# A nanobody against a helix-hairpin-helix domain

How does a binder grip a surface where nonpolar side chains and exposed backbone lie among charged groups? It has to cover the greasy parts while leaving polar atoms with either water or a new partner. That is the problem posed by this site on a helix-hairpin-helix domain-containing protein from Nitrososphaerota.

Target sequence: MTYQNMSEHFDAEPGDIFYIKENAKNLVYTFTEIVKFWRDHAKENDQKKIVSEYQNLIDELDLLRLQIVHGVPEKYLELVKIKQIGRVRAQILYKNGYKNKTSLKKAPLEKLAAIDKIGAILAKSIKSQVEKVR

Starting nanobody: EVQLVESGGGLVQAGGSLRLSCAASGFTISGYNAYWYRQAPGKEREWVAAIDIAGDSYYADSVKGRFTISRDNSKNTVYLQMNSLKPEDTAVYYCNVNDNSDPDDVESYWGQGTQVTVSS

Modelled complex:
Amino acid sequence: MTYQNMSEHFDAEPGDIFYIKENAKNLVYTFTEIVKFWRDHAKENDQKKIVSEYQNLIDELDLLRLQIVHGVPEKYLELVKIKQIGRVRAQILYKNGYKNKTSLKKAPLEKLAAIDKIGAILAKSIKSQVEKVR
Amino acid sequence: EVQLVESGGGLVQAGGSLRLSCAASGFTISGYNAYWYRQAPGKEREWVAAIDIAGDSYYADSVKGRFTISRDNSKNTVYLQMNSLKPEDTAVYYCNVNDNSDPDDVESYWGQGTQVTVSS
Repeated sequence: MTYQNMSEHFDAEPGDIFYIKENAKNLVYTFTEIVKFWRDHAKENDQKKIVSEYQNLIDELDLLRLQIVHGVPEKYLELVKIKQIGRVRAQILYKNGYKNKTSLKKAPLEKLAAIDKIGAILAKSIKSQVEKVR
Repeated sequence: EVQLVESGGGLVQAGGSLRLSCAASGFTISGYNAYWYRQAPGKEREWVAAIDIAGDSYYADSVKGRFTISRDNSKNTVYLQMNSLKPEDTAVYYCNVNDNSDPDDVESYWGQGTQVTVSS
């Protein structure tokens, strides 16, 4: 969804949408850093269950921030975590059947390299990044 | 006007050589990763070679040791030197560049292609 589409949907100027998006991103970032502080304090006190709960919340906030930053639905989130993959490339990869890191891990390099706006250089980078993550 | 123009294609006998050129106009090619692709009739387009902005080159297995990609930023041009050509190399060859500087705004430009025909 573009700023123009959101402007029409919410009856707002495109510049107002950008400002709201930036503020929301900064708020999520700030809250995430506060939760990390609480997690680290819980670690110091050997509170394993509480550490796990805070880590889950941190992970959810990071996903939310990525959705805000890239303007993408949840289904693209595994893809936009990959460096150099944003909204455009996530949609292209998804459309070509590469919906997550597992499918990219299995993808032949030649198939990825043939995709417009991906290419062999980014395809090699994608393979390297997904091989680091089980 | 942004444009990529391939040249240097033609008819050549097996074992021969050709040099393809991809000249850019309306923009500076030095900021882009550059690629060569080819497409034979009735087949899907396939990647052939790539060169990044640092000058490192990459090749599909089918052309390693026979093809060499290079760039000359002062001439705003990318080249593909094709040696030891085989009938299987017969295709339309396309030049492509893309910009990886902004992952949410991907620029990609294609040439119109140049025919390479390798006779036995």

All structures and effects on binding described here are computed predictions, not laboratory measurements. Numbering runs sequentially along each chain and follows no antibody scheme. Each candidate is compared with its parent sequence, the best design up to that point.

## The CDRs along the target's Asp116 to Ile121 stretch

Y35F with V106I is predicted to impair binding severely. In the parent, binder Tyr35 in CDR1 lies against target Gly119, Ala120 and Ile121, while Val106 in CDR3 nestles against target Val88, Arg89 and Lys117. The candidate cannot be placed reliably. Both substitutions are conservative, removing a hydroxyl and adding a carbon, and either could be responsible.

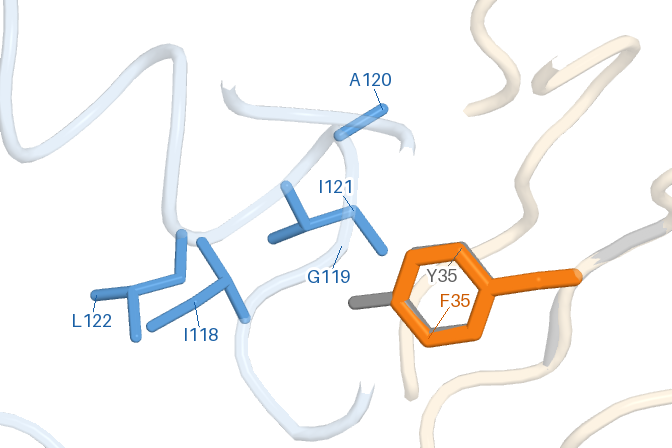
Y35F overlaid on the parent's pose near target Ile118 to Leu122, with the old side chain gray, the new one orange and target residues blue. The close-ups each come from a single predicted structure, whose polar contacts are dashed; a bond that most other predictions lack is treated as absent in the text.

The binder bearing N98D and V106Y is predicted to engage the target less tightly than the parent does. Binder Asn98 only grazes target Arg89, Lys117 and Ile118. An acid might seem suited to those basic neighbours, but tyrosine may be too bulky for the valine's place. No dependable pose emerges to test either idea.

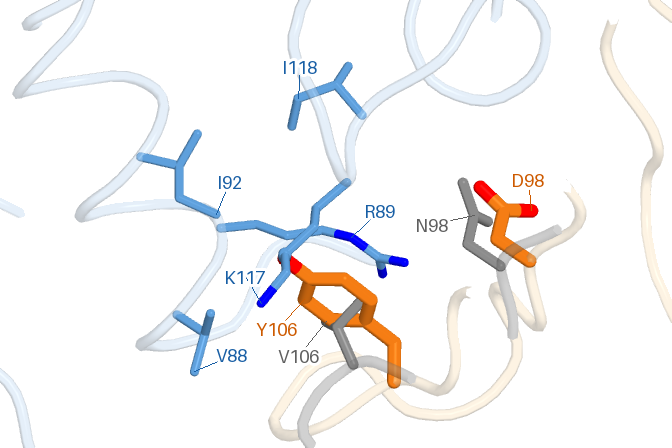
V106Y and N98D beside target Val88, Arg89, Lys117 and Ile118.

Modelling places the D52L, V106E and S108R candidate far below the parent. Originally, binder Asp52 touches target Ile121, and binder Ser108 hydrogen-bonds to target Asp116 while resting on Lys117. The new arrangement is uncertain, but putting a charge in place of Val106 or a long side chain in place of Ser108 could disrupt the fit, even with opposite charges nearby.

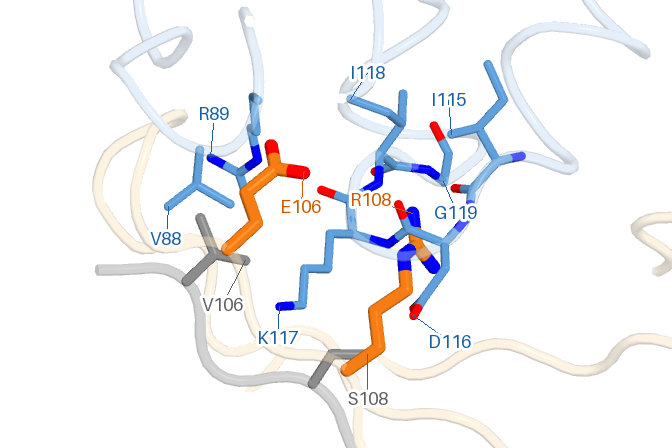
V106E and S108R overlaid on the parent's pose near target Val88, Arg89, Asp116 and Lys117.

Introduced together, Y35W and N100S give a predicted affinity that is badly compromised, and no convincing complex forms. Tryptophan may crowd the target backbone where binder Tyr35 sits, and serine may be too short to keep the hydrogen bond from binder Asn100 to target Arg89.

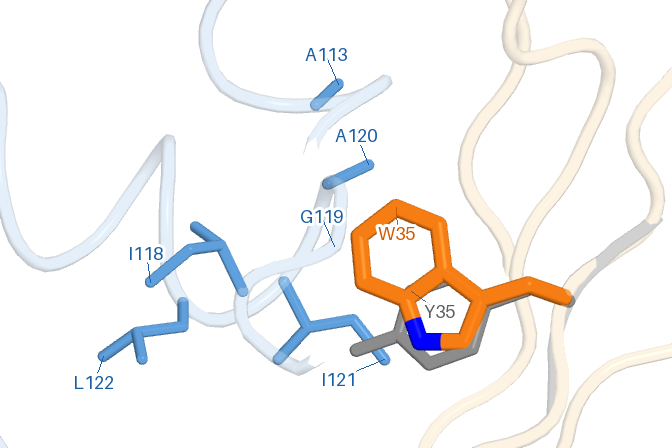
Y35W overlaid on the parent's pose near target Ala113, Gly119, Ala120 and Ile121.

The Y58M and N96H variant is expected to perform worse than the parent. In CDR2, methionine keeps the tyrosine's contacts with target Ile121 and Lys124 and adds Ala120. Binder His96, like the asparagine before it, only brushes target Asp116. The cost may lie elsewhere: binder Ser108 lets go of target Asp116 and Lys117, and binder Glu44 loses its salt bridge to target Lys111, although binder Asp61 gains a backbone hydrogen bond to target Glu110.

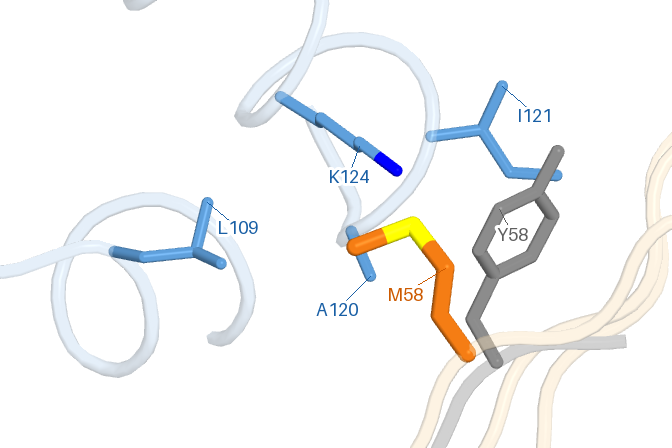
Y58M beside target Ala120, Ile121 and Lys124.

## Around target Gln84, Arg89 and Ile121

Combining N33H, D99N and N100D is predicted to improve binding. Binder His33 keeps the contact with target Ile121. Binder residue 99 goes from skimming target Arg89 to making a backbone hydrogen bond with it, while residue 100 leaves Arg89 to hydrogen-bond with and lie against target Gln84.

Binder Pro103 gains contact with target Ile85, but the hydrogen bonds from binder Pro103 and Asp104 to the target backbone at Gly86 and Arg87 disappear, as does the binder's Glu44 salt bridge. The rearranged CDR3 may fit better overall, though no single substitution can take the credit. This candidate becomes the parent sequence.

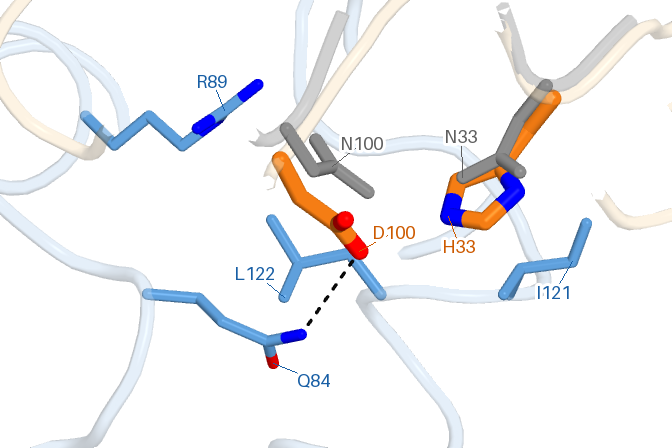
N100D and N33H with target Gln84, Arg89, Ile121 and Leu122.

The binder bearing Y35Q and A50P is modelled as engaging the target far less tightly than its new parent. Binder Gln35 trades the ring's broad packing for a hydrogen bond to the backbone of target Ala120. Binder Pro50 keeps alanine's contact with target Ile121 and adds Ala120, while binder Tyr58 shifts from Ile121 to Ala120. Poorer coverage of the isoleucine, or backbone strain from proline, could explain the loss.

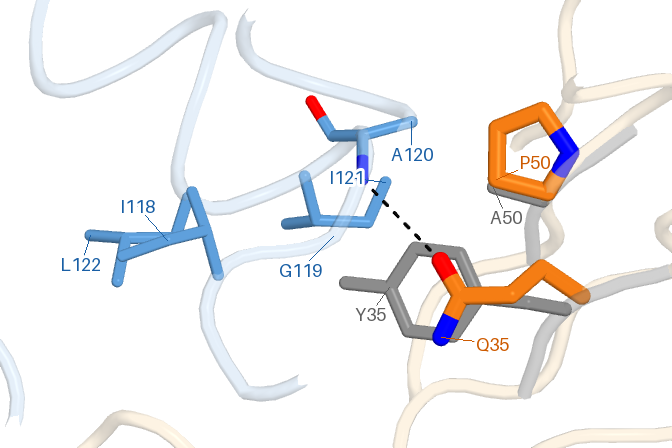
Y35Q and A50P beside target Gly119, Ala120 and Ile121.

Prediction puts A50Y with P103L far below the parent, without a trustworthy pose. Binder Ala50 already reaches target Ile121 with just a methyl group, so tyrosine may not fit. Binder Pro103 lies against target Gln84 and Ile85, and leucine would remove its restraint on the loop.

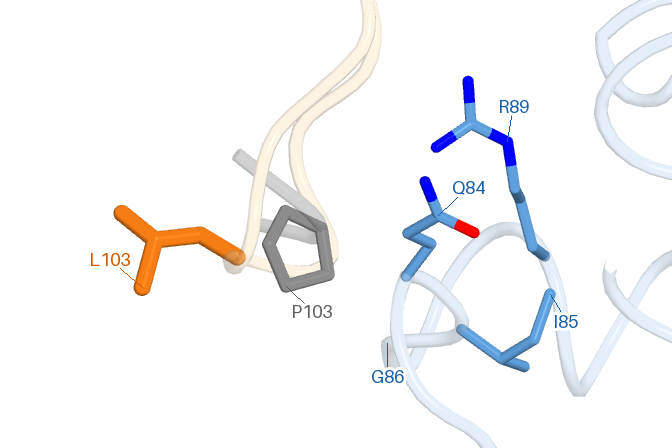
P103L overlaid on the parent's pose near target Gln84, Ile85, Gly86 and Arg89.

Y58F and S108R together give a sharply reduced computed affinity. Phenylalanine retains the ring that meets target Ile121 and Lys124, and arginine could in principle pair with target Asp116, yet the binder finds no settled position. Arginine may again be too large for the serine's place, although the missing tyrosine hydroxyl could also matter.

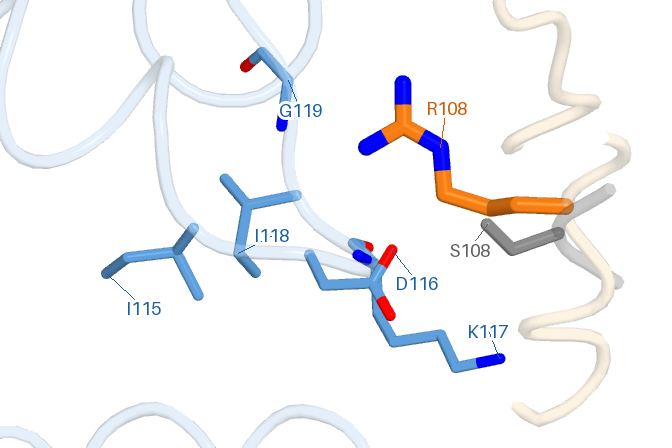
S108R beside target Ile115 to Gly119.

The H33Y and P103M variant is predicted to perform worse than the parent. Binder Tyr33 keeps target Ile121, reaches Leu122 and hydrogen-bonds to Gln84. Binder Met103 gives up target Gln84 and Ile85 for a glancing contact with Val88, and binder Asp52 leaves Ile121. Binder Tyr35, Ser101 and Asp102 all gain interactions, a reminder that new contacts need not make a better design.

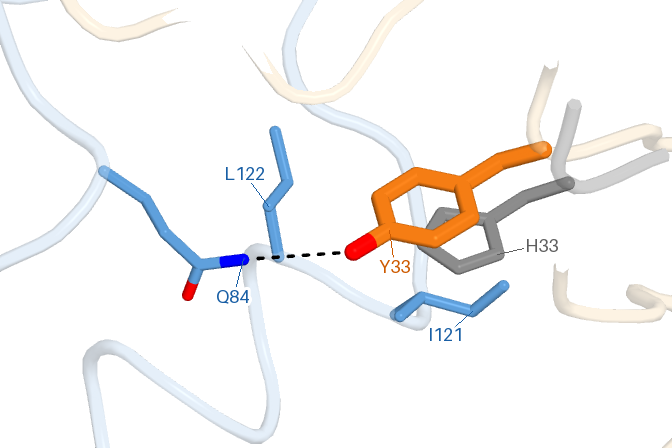
H33Y with target Gln84, Ile121 and Leu122.

H33Q, Y58R and N99G together are expected to weaken binding greatly. They remove the binder's His33 and Tyr58 rings from target Ile121 and may loosen CDR3 where Asn99 bonds to target Arg89. The modelled complex is too uncertain to show what replaces those contacts.

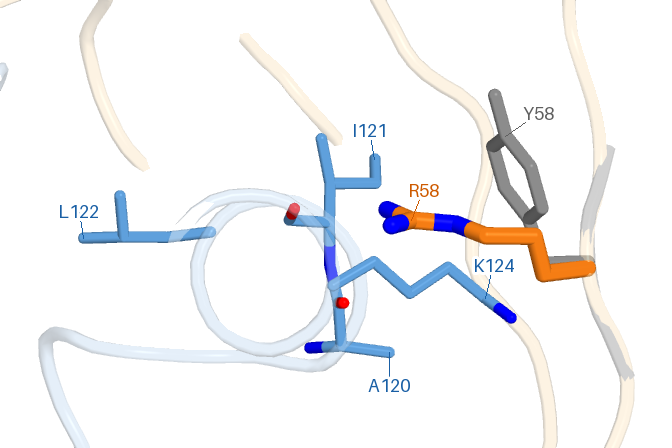
Y58R overlaid on the parent's pose near target Ala120, Ile121, Leu122 and Lys124.

The binder bearing Y35Q, D52N and D104Q is expected to engage the target about as tightly as the parent, which is retained. Binder Gln35 covers less than tyrosine but touches target Gly119 and hydrogen-bonds to the Ala120 backbone. Binder Asn52 stays on target Ile121, and residue 104 loses only marginal contacts. Glutamine is therefore tolerable at position 35 in this setting, which casts suspicion on proline in the earlier Y35Q and A50P pair.

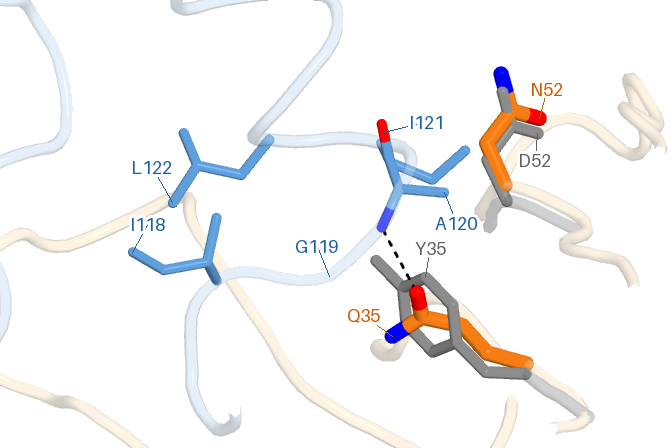
Y35Q and D52N beside target Ile118 to Leu122.

Modelling ranks A50V with D100V far below the parent. Binder Val50 still touches target Ile121, but binder Tyr35 no longer does. Binder Val100 abandons the aspartate's hydrogen bond to target Gln84 and lies against Arg89 and Leu122. Crowding near the isoleucine or loss of the polar contact may outweigh the added nonpolar surface.

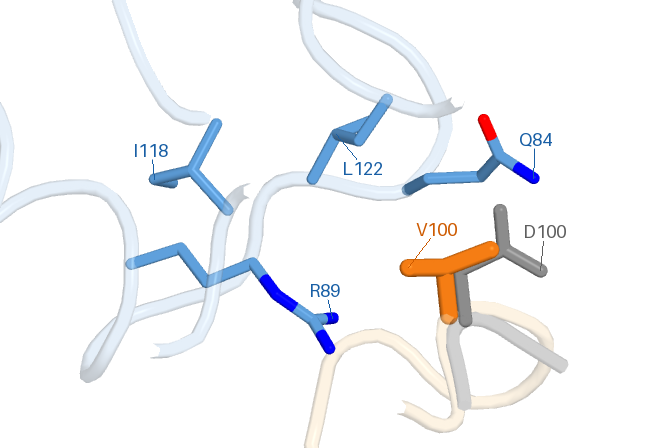
D100V with target Gln84, Arg89, Ile118 and Leu122.

## The target loop around Ile118

Introduced into the binder, N98G and D105R give an improved predicted affinity. In the parent, binder Asn98 hydrogen-bonds to the backbone of target Ile118. Glycine makes no stable target contact, nor does binder residue 105 before or after, and binder Asp100 stops resting on target Gln84. The contacts do not explain the gain, which might reflect loop shape or charge. Both substitutions pass into the parent sequence.

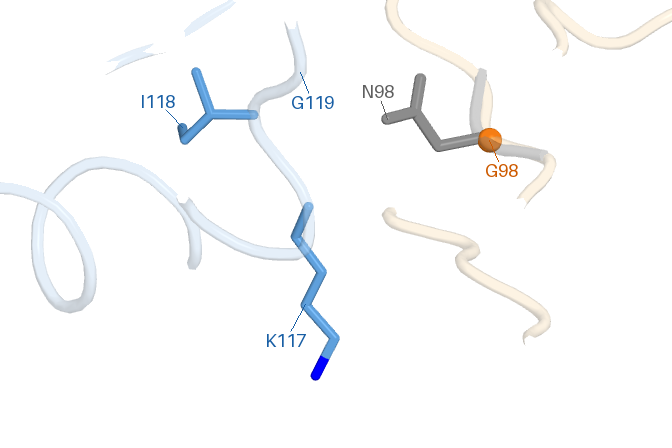
N98G beside target Lys117, Ile118 and Gly119.

The Y35T and S108A variant is predicted to perform far worse than this parent and has no reliable placement. Threonine may be too short to reach target Gly119 to Ile121 as tyrosine does, and alanine lacks the hydroxyl that serine offers target Asp116.

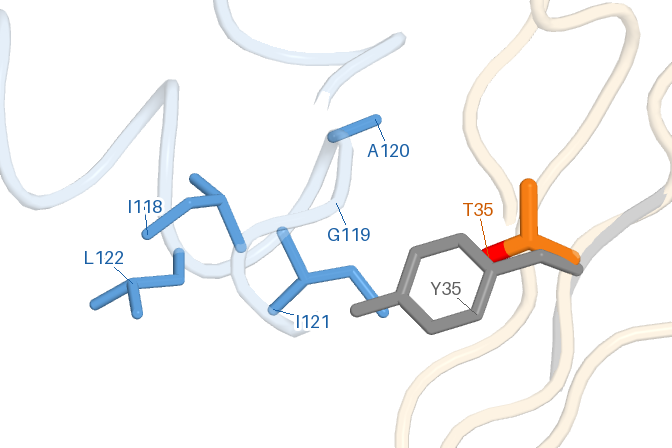
Y35T overlaid on the parent's pose near target Ile118 to Leu122.

## The whole interface

The best design carries N33H, N98G, D99N, N100D and D105R. It is predicted to be far better than the starting nanobody, with moderate confidence in the modelled interface.

Final sequence: EVQLVESGGGLVQAGGSLRLSCAASGFTISGYHAYWYRQAPGKEREWVAAIDIAGDSYYADSVKGRFTISRDNSKNTVYLQMNSLKPEDTAVYYCNVGNDSDPDRVESYWGQGTQVTVSS

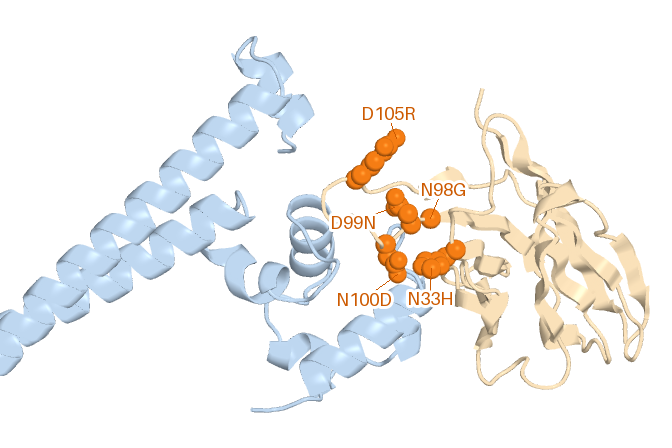
The final complex, with the target pale blue, the binder pale orange and side chains that differ from the start as orange spheres.

The predictions favor a binder that surrounds target Ile121, here with His33, Tyr35, Ala50, Asp52 and Tyr58. They suggest keeping position 50 small and position 58 a tyrosine. Position 35 appears to want reach and a polar tip, supplied by tyrosine or, in one combination, glutamine. Framework Tyr37, Trp47 and Trp110, never varied, extend the interface over target Ala113, Ala114, Asp116 and Ala120.

In CDR3, the favored pattern is a compact Val106 against target Val88, Arg89 and Lys117, a small hydrogen-bonding Ser108 at target Asp116, and Pro103 on target Gln84 and Ile85. Gly98, the polar Asn99 and Asp100, and Arg105 accompany them.

The predictions discourage enlarging binder positions 50, 106 or 108, replacing Pro103, or assuming that a nearby opposite charge justifies a substitution. Because every candidate changes several residues, each of these preferences remains an inference from combinations.